The binder, a 63-residue helical minibinder, covers a largely hydrophobic surface at the N-terminal end of its target, a PfkB-domain carbohydrate kinase protein from Lactococcus lactis subsp. cremoris. The surface comprises a short strand, a loop, one face of a helix and the turn beyond it. Every structure and binding effect described here is a prediction; none comes from measurement.

Target: MVLQNEIPHETNLAVAKFCKENAIKVLYNPAPARKTDLEMIEFVDYITPNEHECKELFPNEPLEEILAKYANRLIVTLGSEGVIFHNGNGVQKIPAIKAKVVDTTGAGDTFNGAFAFGLTENLSIVDSIQLAVVASHLSIHKFGAQGGMPILAEVEDKLKELNLNFYKEKKGL

Starting binder: SRRQFERRLRPLVALFRRLMAEAGGGREERILDRIHMTIVRALARKYGVSMREARRILARVLQ

Backbone model:
């Protein structure tokens, strides 16, 4: 389940509680940022803010401390710097793929969709983030929002090009 | 099984009927519809019911 801040907080909260009661994992993308986002944290499995949204959530706390507090749950996107999270043992950074940027429209939605897909396929958090980074990269390489969402085959081809073979056994999804 | 899926689906439908009644209009309704269908897929997978069966059950419960 992917939740975002385009619906009222009380609705998000009701959905998150229902998912928790039914053992449905919830990915919360707190975009756009709002003050009620802290209440959601108790009821969701993963949170994917960008740096700005993370600062709105935790305005007076160093990023490293917050990452450690929410180990394996708080996944912060850093734009061209990639993605950062705490894996329970330390802070881990997954780099972005460098490319000439054409259009960033839909890159955040592509990231969250691909990350959620990886998790539903029982990939590790790291592998799910890597999948999402590749998918987001492919989306910004295309013109316009309607051309920005990659198909699974394009993501697999890019992973093979990068010698990232963790997805090779998932044909037929 | 289908019976297990139907038992889990009834409270979901009640929740989303209430949330749709409180929604402010078109955009919120579309987002709630996507959330609803995502939950139906997750429950269908969990209880071993096809998406075709899930859609039939959903249509019956919505009547």
């Amino acid at each position: 389940m992917v939740l975002q801040n385009e619906i009222p907080h009380e609705t998000n909260l009701a959905v998150a509680k229902f998912c928790k009661e039914n053992a449905i994992k919830v990915l919360y993308n707190p975009a756009p940022a709002r003050k009620t986002d802290l209440e959601m944290i108790e009821f969701v499995d993963y949170i994917t803010p960008n740096e700005h949204e993370c600062k709105e959530l935790f305005p007076n706390e160093p990023l490293e401390e917050i990452l450690a507090k929410y180990a394996n749950r708080l996944i912060v996107t850093l734009g061209s710097e990639g993605v950062i999270f705490h894996n329970g043992n330390g802070v881990q950074k997954i780099p972005a793929i460098k490319a000439k940027v054409v259009d960033t429209t839909g890159a955040g939605d592509t990231f969250n969709g691909a990350f959620a897909f990886g998790l539903t396929e029982n990939l590790s958090i790291v592998d799910s983030i890597q999948l999402a980074v590749v998918a987001s990269h492919l989306s910004i390489h295309k013109f316009g929002a309607q051309g920005g969402m990659p198909i699974l085959a394009e993501v697999e081809d890019k992973l093979k090009e990068l010698n990232l073979n963790f997805y090779k056994e998932k044909k037929g999804l | 099984s289908r019976r297990q899926f139907e038992r889990r689906l009834r409270p979901l439908v009640a929740l989303f009927r209430r949330l749709m009644a409180e929604a402010g209009g078109g955009r919120e309704e579309r987002i709630l519809d996507r959330i609803h269908m995502t939950i139906v897929r997750a429950l269908a997978r969990k209880y071993g019911v096809s998406m075709r069966e899930a859609r039939r059950i959903l249509a019956r419960v919505l009547q």

Binder helix 1 rests Leu12, Leu15 and Leu19 against the target's helix. Binder helix 2 spans the site, from the target's Glu6 and Pro8, across Met1, Leu3 and Val15, to Asn22 and Ile24. Each trial applies swaps to the parent, the best design so far, and is compared with it.

## Trial 1

With L15S/E28W in place, predicted binding falls sharply. In the parent, helix 1 Leu15 packs against the target's Phe18 and helix 2 Glu28 against its Pro8; the variant cannot be placed reliably. Serine gives up nonpolar surface and tryptophan adds considerable bulk, so either could be responsible.

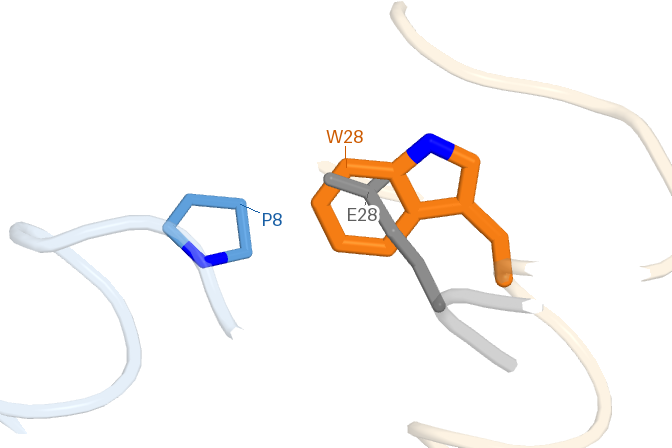
E28W beside the target's Pro8, with the old side chain gray, the new one orange and target residues blue. Dashes in these pictures mark polar contacts in a single prediction; the discussion ignores those that don't recur across predictions.

## Trial 2

What happens to modelled binding with E28D/A42L is that it goes down steeply. No dependable pose emerges. Aspartate keeps the charge but may fall short of the target's Pro8, while leucine may crowd the spot where helix 2 Ala42 meets the target's Ile24.

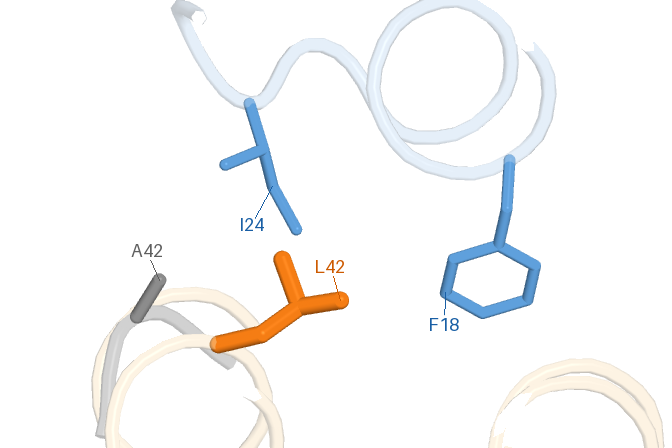
A42L overlaid on the parent's pose, near the target's Phe18 and Ile24.

## Trial 3

Following L19I/K46Y, the complex is predicted to be much less stable. The parent's Leu19 lies against the target's Thr11, and its Lys46, late in helix 2, hydrogen-bonds to the backbone of target Asn22. The variant's position is uncertain. Isoleucine branches nearer the backbone and tyrosine lacks lysine's flexible amine, but their effects cannot be separated.

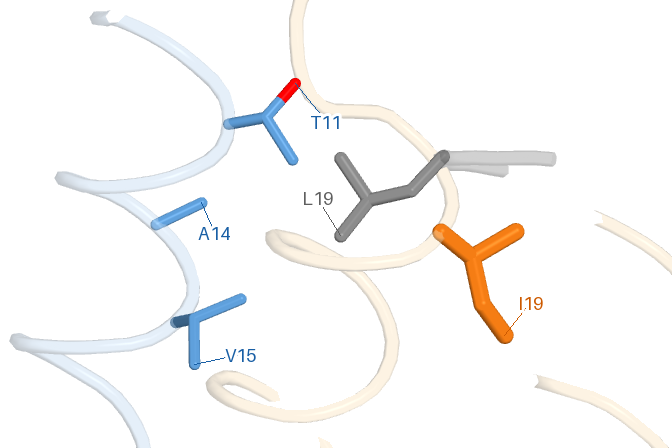
L19I overlaid on the parent's pose, with target Thr11, Ala14 and Val15.

## Trial 4

In the E28Y/T38I variant, predicted recognition of the target is far poorer. Both swaps enlarge helix 2 side chains, Glu28 beside the target's Pro8 and Thr38 against its Met1, and no clear docking results. Extra hydrophobic surface helps only where it fits, and one of these may not.

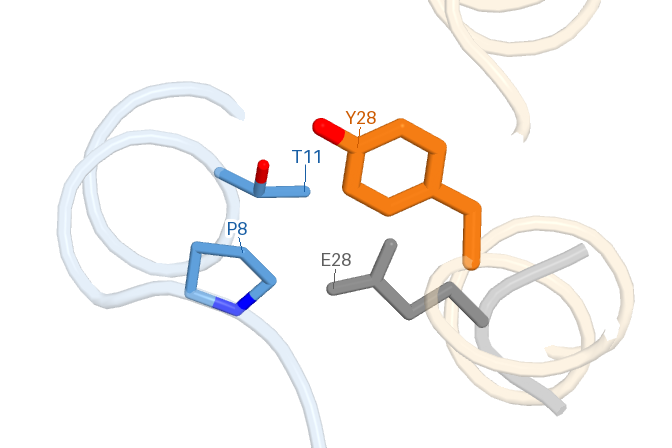
E28Y overlaid on the parent's pose, next to target Pro8 and Thr11.

## Trial 5

If the binder is given L15E, it will likely bind the target worse. Leu15 covers part of the target's Phe18 ring, whereas the glutamate variant finds no convincing pose. This lone swap suggests that position 15 needs nonpolar packing, since burying a carboxylate costs it its water.

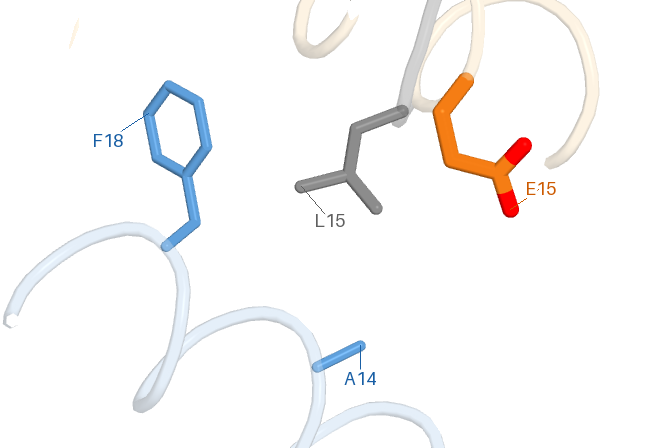
L15E overlaid on the parent's pose, facing target Ala14 and Phe18.

## Trial 6

With I35V/T38F in place, computed binding drops a long way. Ile35, in the middle of helix 2, nestles among the target's Met1, Leu3 and Val15, and Thr38 also touches that methionine. The variant's placement is unreliable. Valine may leave a gap, or phenylalanine may be too large.

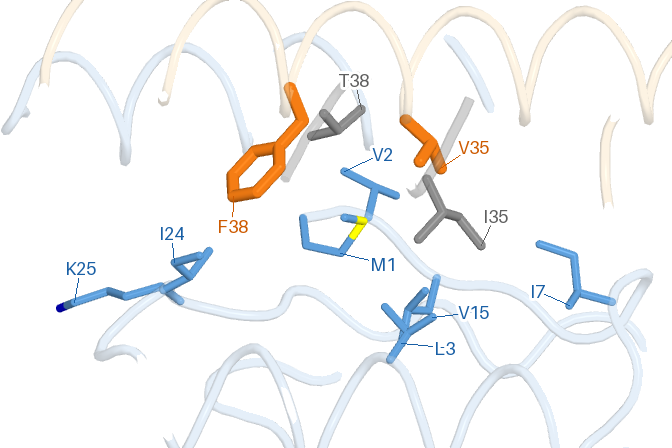
I35V/T38F among target residues including Met1, Leu3 and Val15.

## Trial 7

With R27Q/K46R, what happens to predicted binding is that it goes down. These positions hold the parent's polar links at opposite ends of helix 2: Arg27 pairs with the target's Glu6, and Lys46 with its Asn22 backbone. Glutamine cannot form a salt bridge, and arginine changes the hydrogen-bond geometry. With the pose in doubt, either may matter.

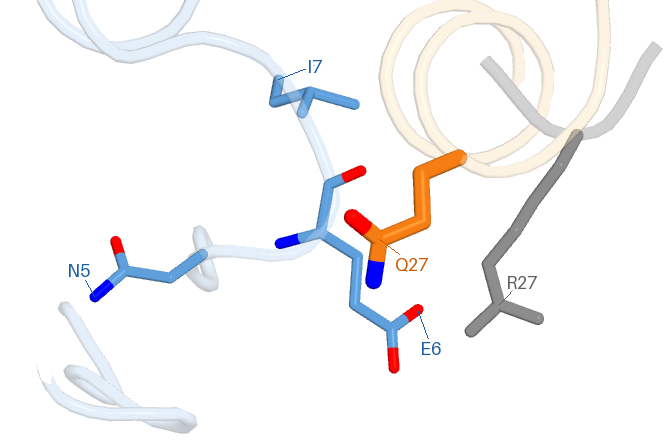
R27Q overlaid on the parent's pose, near target Asn5, Glu6 and Ile7.

## Trial 8

Following A14E/R18E, the modelled complex is less stable. Neither Ala14 nor Arg18 of binder helix 1 makes steady contact with the target, so direct contacts do not explain why the variant fails to settle into a pose. The added negative charge might disturb the helix or repel acidic target residues.

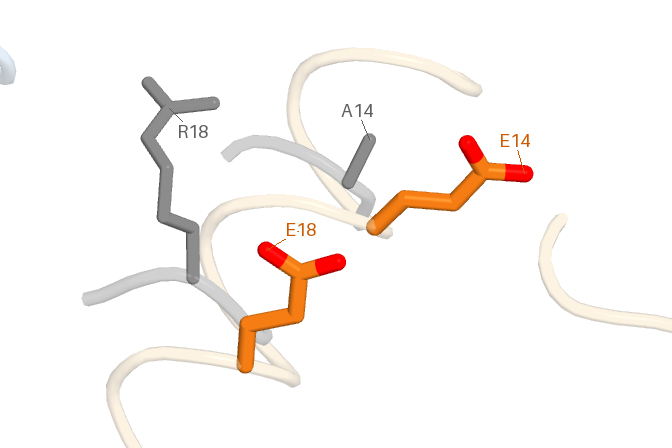
A14E/R18E overlaid on the parent's pose, with no target residue close enough to draw.

## Trial 9

In the L32V/I35V variant, recognition is predicted to be much poorer. On helix 2, Leu32 grazes the target's Ile7 and Thr11, while Ile35 fills the neighbouring hydrophobic patch. No trustworthy arrangement replaces these contacts. Valine is smaller than both and a weak helix former, which could loosen the packing.

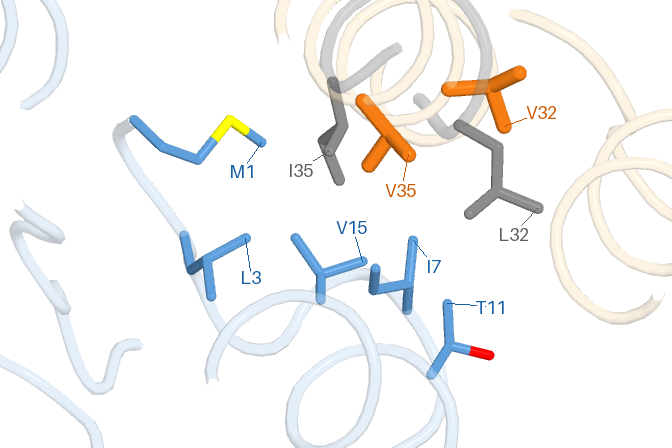
L32V/I35V facing target Met1, Leu3, Ile7, Thr11 and Val15.

## Trial 10

Given L32T alone, the binder will likely bind the target worse. The parent's leucine only brushes the target's Ile7 and Thr11, yet with threonine the pose becomes uncertain. Leucine may be supporting the binder's own helices, a job for which a small, polar, branched residue is poorly suited.

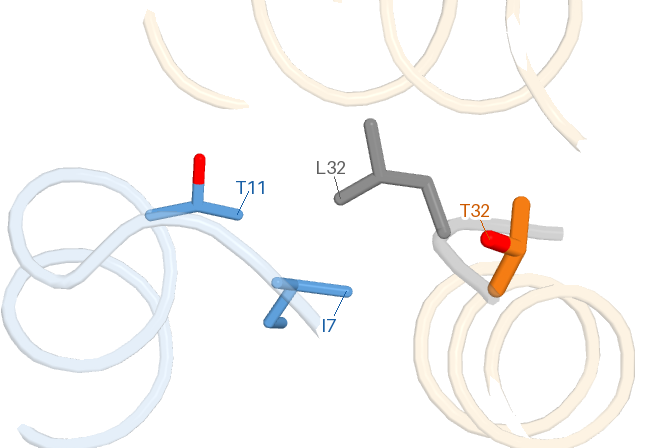
L32T beside the target's Ile7 and Thr11.

## Trial 11

With R34M in place, predicted binding falls steeply. Arg34, on helix 2, makes only glancing contact with the target's Gln4, too little to account for the variant's lack of a definite pose. Methionine keeps much of the length but none of the charge, so the positive charge may be what counts.

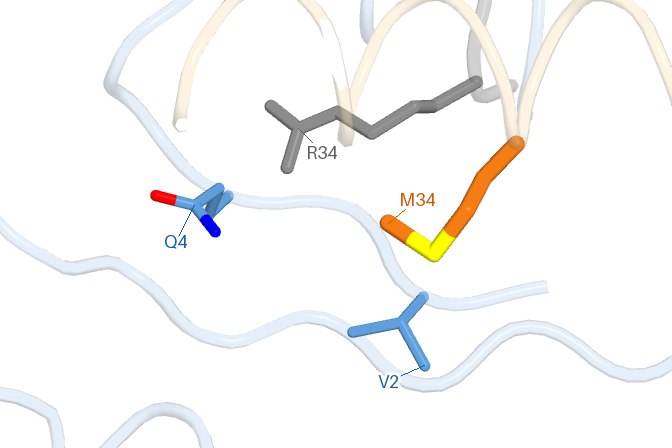
R34M near the target's Val2 and Gln4.

## Trial 12

What happens to computed binding with L19M/R27I is that it goes far down. Methionine replaces the leucine lying on the target's Thr11 with a floppier chain, and isoleucine removes the charge paired with its Glu6. The docking is unresolved, and neither swap can be singled out. The starting design remains the parent.

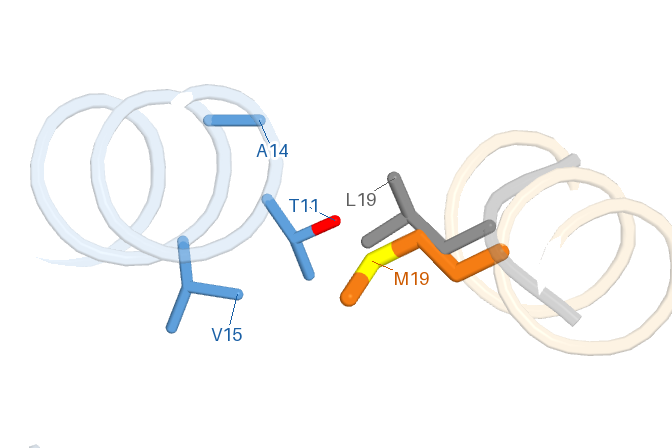
L19M overlaid on the parent's pose, with target Thr11, Ala14 and Val15.

## Trial 13

Following L12Y, the complex is predicted to be much more stable. Tyr12 on helix 1 packs against the target's Phe18, as leucine did, and its ring plausibly offers a broader surface. Elsewhere, binder Arg34 gains a salt bridge to target Glu6, which hints at a slightly different seating. L12Y is carried forward into the new parent.

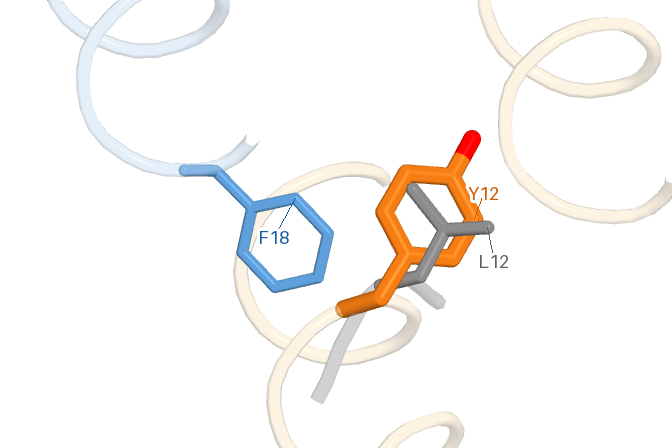
L12Y against the target's Phe18.

## Trial 14

In the R8E/E28A variant, modelled recognition is far poorer. Arg8 on helix 1 lightly touches the target's Phe18 and Asn22, and Glu28 rests on its Pro8. One swap reverses a charge and the other trims away packing surface, leaving no credible pose. Every replacement of Glu28 has had a companion swap, so its own importance stays open.

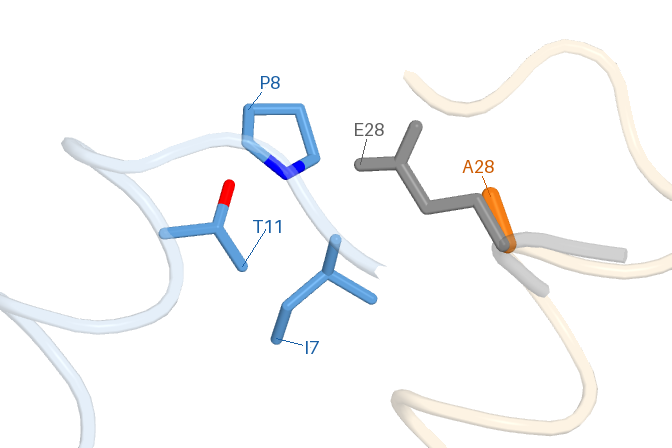
E28A overlaid on the parent's pose, near target Ile7, Pro8 and Thr11.

## Trial 15

If the binder is given L15A, it will likely bind the target much worse. In this parent, Leu15 packs against the target's Ala14 and Phe18. Alanine keeps no steady contact, and the bridge from binder Arg34 to target Glu6 disappears too. Together with L15E, this suggests that position 15 needs reach as well as nonpolar character.

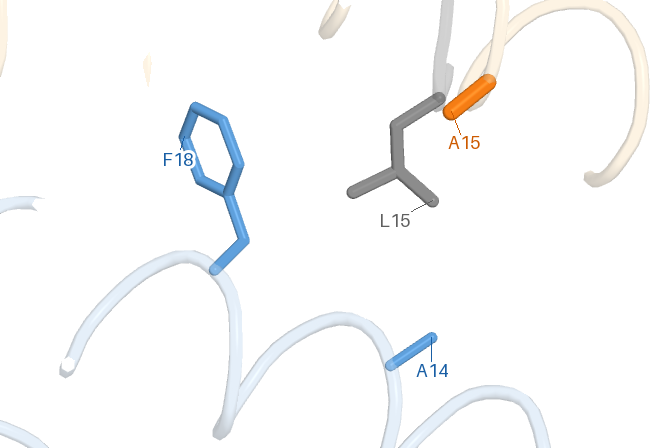
L15A opposite the target's Ala14 and Phe18.

## Trial 16

With Y12L/R55Y in place, predicted binding rises. The restored Leu12 still packs on the target's Phe18, and position 55, on helix 3, has no steady target contact before or after. On helix 1, Arg8 gains a hydrogen bond to target Asn22, Pro11 meets target Phe18, and Phe16 meets target Val15. Binder Ile39 loses touch with target Met1.

This variant becomes the parent. It differs from the start only by R55Y and is predicted to bind far better, so that gain belongs to Tyr55. The effect is presumably indirect, perhaps through how the binder's helices sit together. Tyr12 and Tyr55 are not tried in combination.

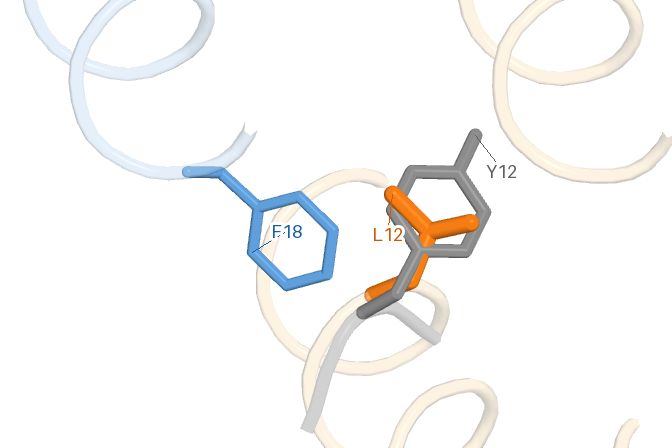
Y12L beside the target's Phe18.

## Trial 17

With L15M/R34T, what happens to predicted binding is that it goes down sharply. Met15 keeps the contact with the target's Phe18 and adds its Ala14, but binder Phe16 comes away from target Val15. Thr34 loses the salt bridge to target Glu6 and makes no steady contact. That loss is a plausible cause, consistent with R34M, although methionine may contribute.

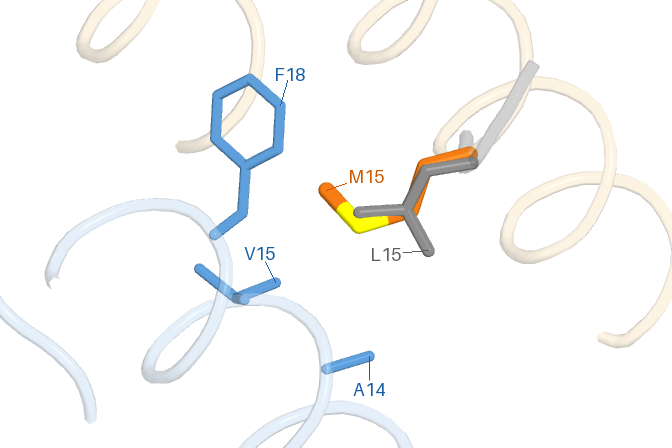
L15M with the target's Ala14, Val15 and Phe18.

## Trial 18

Following L32E, the computed complex is much less stable. Leu32 again just skims the target's Ile7 and Thr11, and the glutamate variant has no well-defined pose. As with threonine, a polar group seems unwelcome in what is probably a sheltered position. The parent is kept.

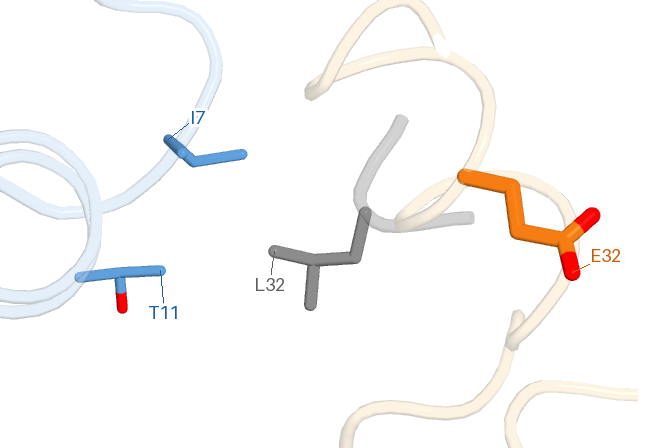
L32E overlaid on the parent's pose, beside target Ile7 and Thr11.

## What the target wants

The best design overall comes from trial 16: the starting sequence plus R55Y, with a confidently predicted interface.

Final binder: SRRQFERRLRPLVALFRRLMAEAGGGREERILDRIHMTIVRALARKYGVSMREAYRILARVLQ

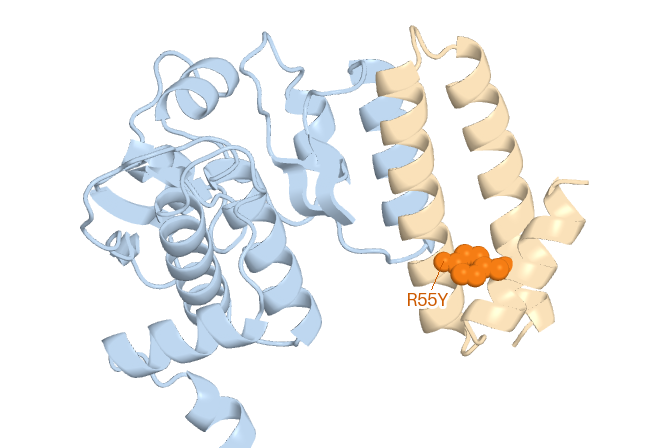
The whole final complex, with the target pale blue, the binder pale orange and the side chain that differs from the start shown as orange spheres.

The predictions favor a continuous nonpolar face. Binder Pro11, Leu12, Leu15 and Ile39 surround the target's Phe18. Leucine is the best residue tried at 15, while 12 accommodates leucine or tyrosine. Binder Phe16 and Ile35 cover target Val15, with Ile35 also reaching Met1 and Leu3. Binder Leu19, Glu28, Ile31 and Thr38 extend the packing, and Ala42 and Leu43 meet target Ile24. Several of these are changed only in paired swaps, or not at all, so their individual needs are less certain.

At the rim, the predictions favor a long, positive side chain at 34 for the target's Glu6, with Arg8 and Lys46 donating hydrogen bonds to its Asn22. They also favor leucine at 32 and tyrosine at 55, despite little or no direct contact. They disfavor shrinking or charging position 15, making 32 polar and neutralizing 34, and, more tentatively, shortening Ile35, enlarging Thr38 or adding acidic residues to helix 1.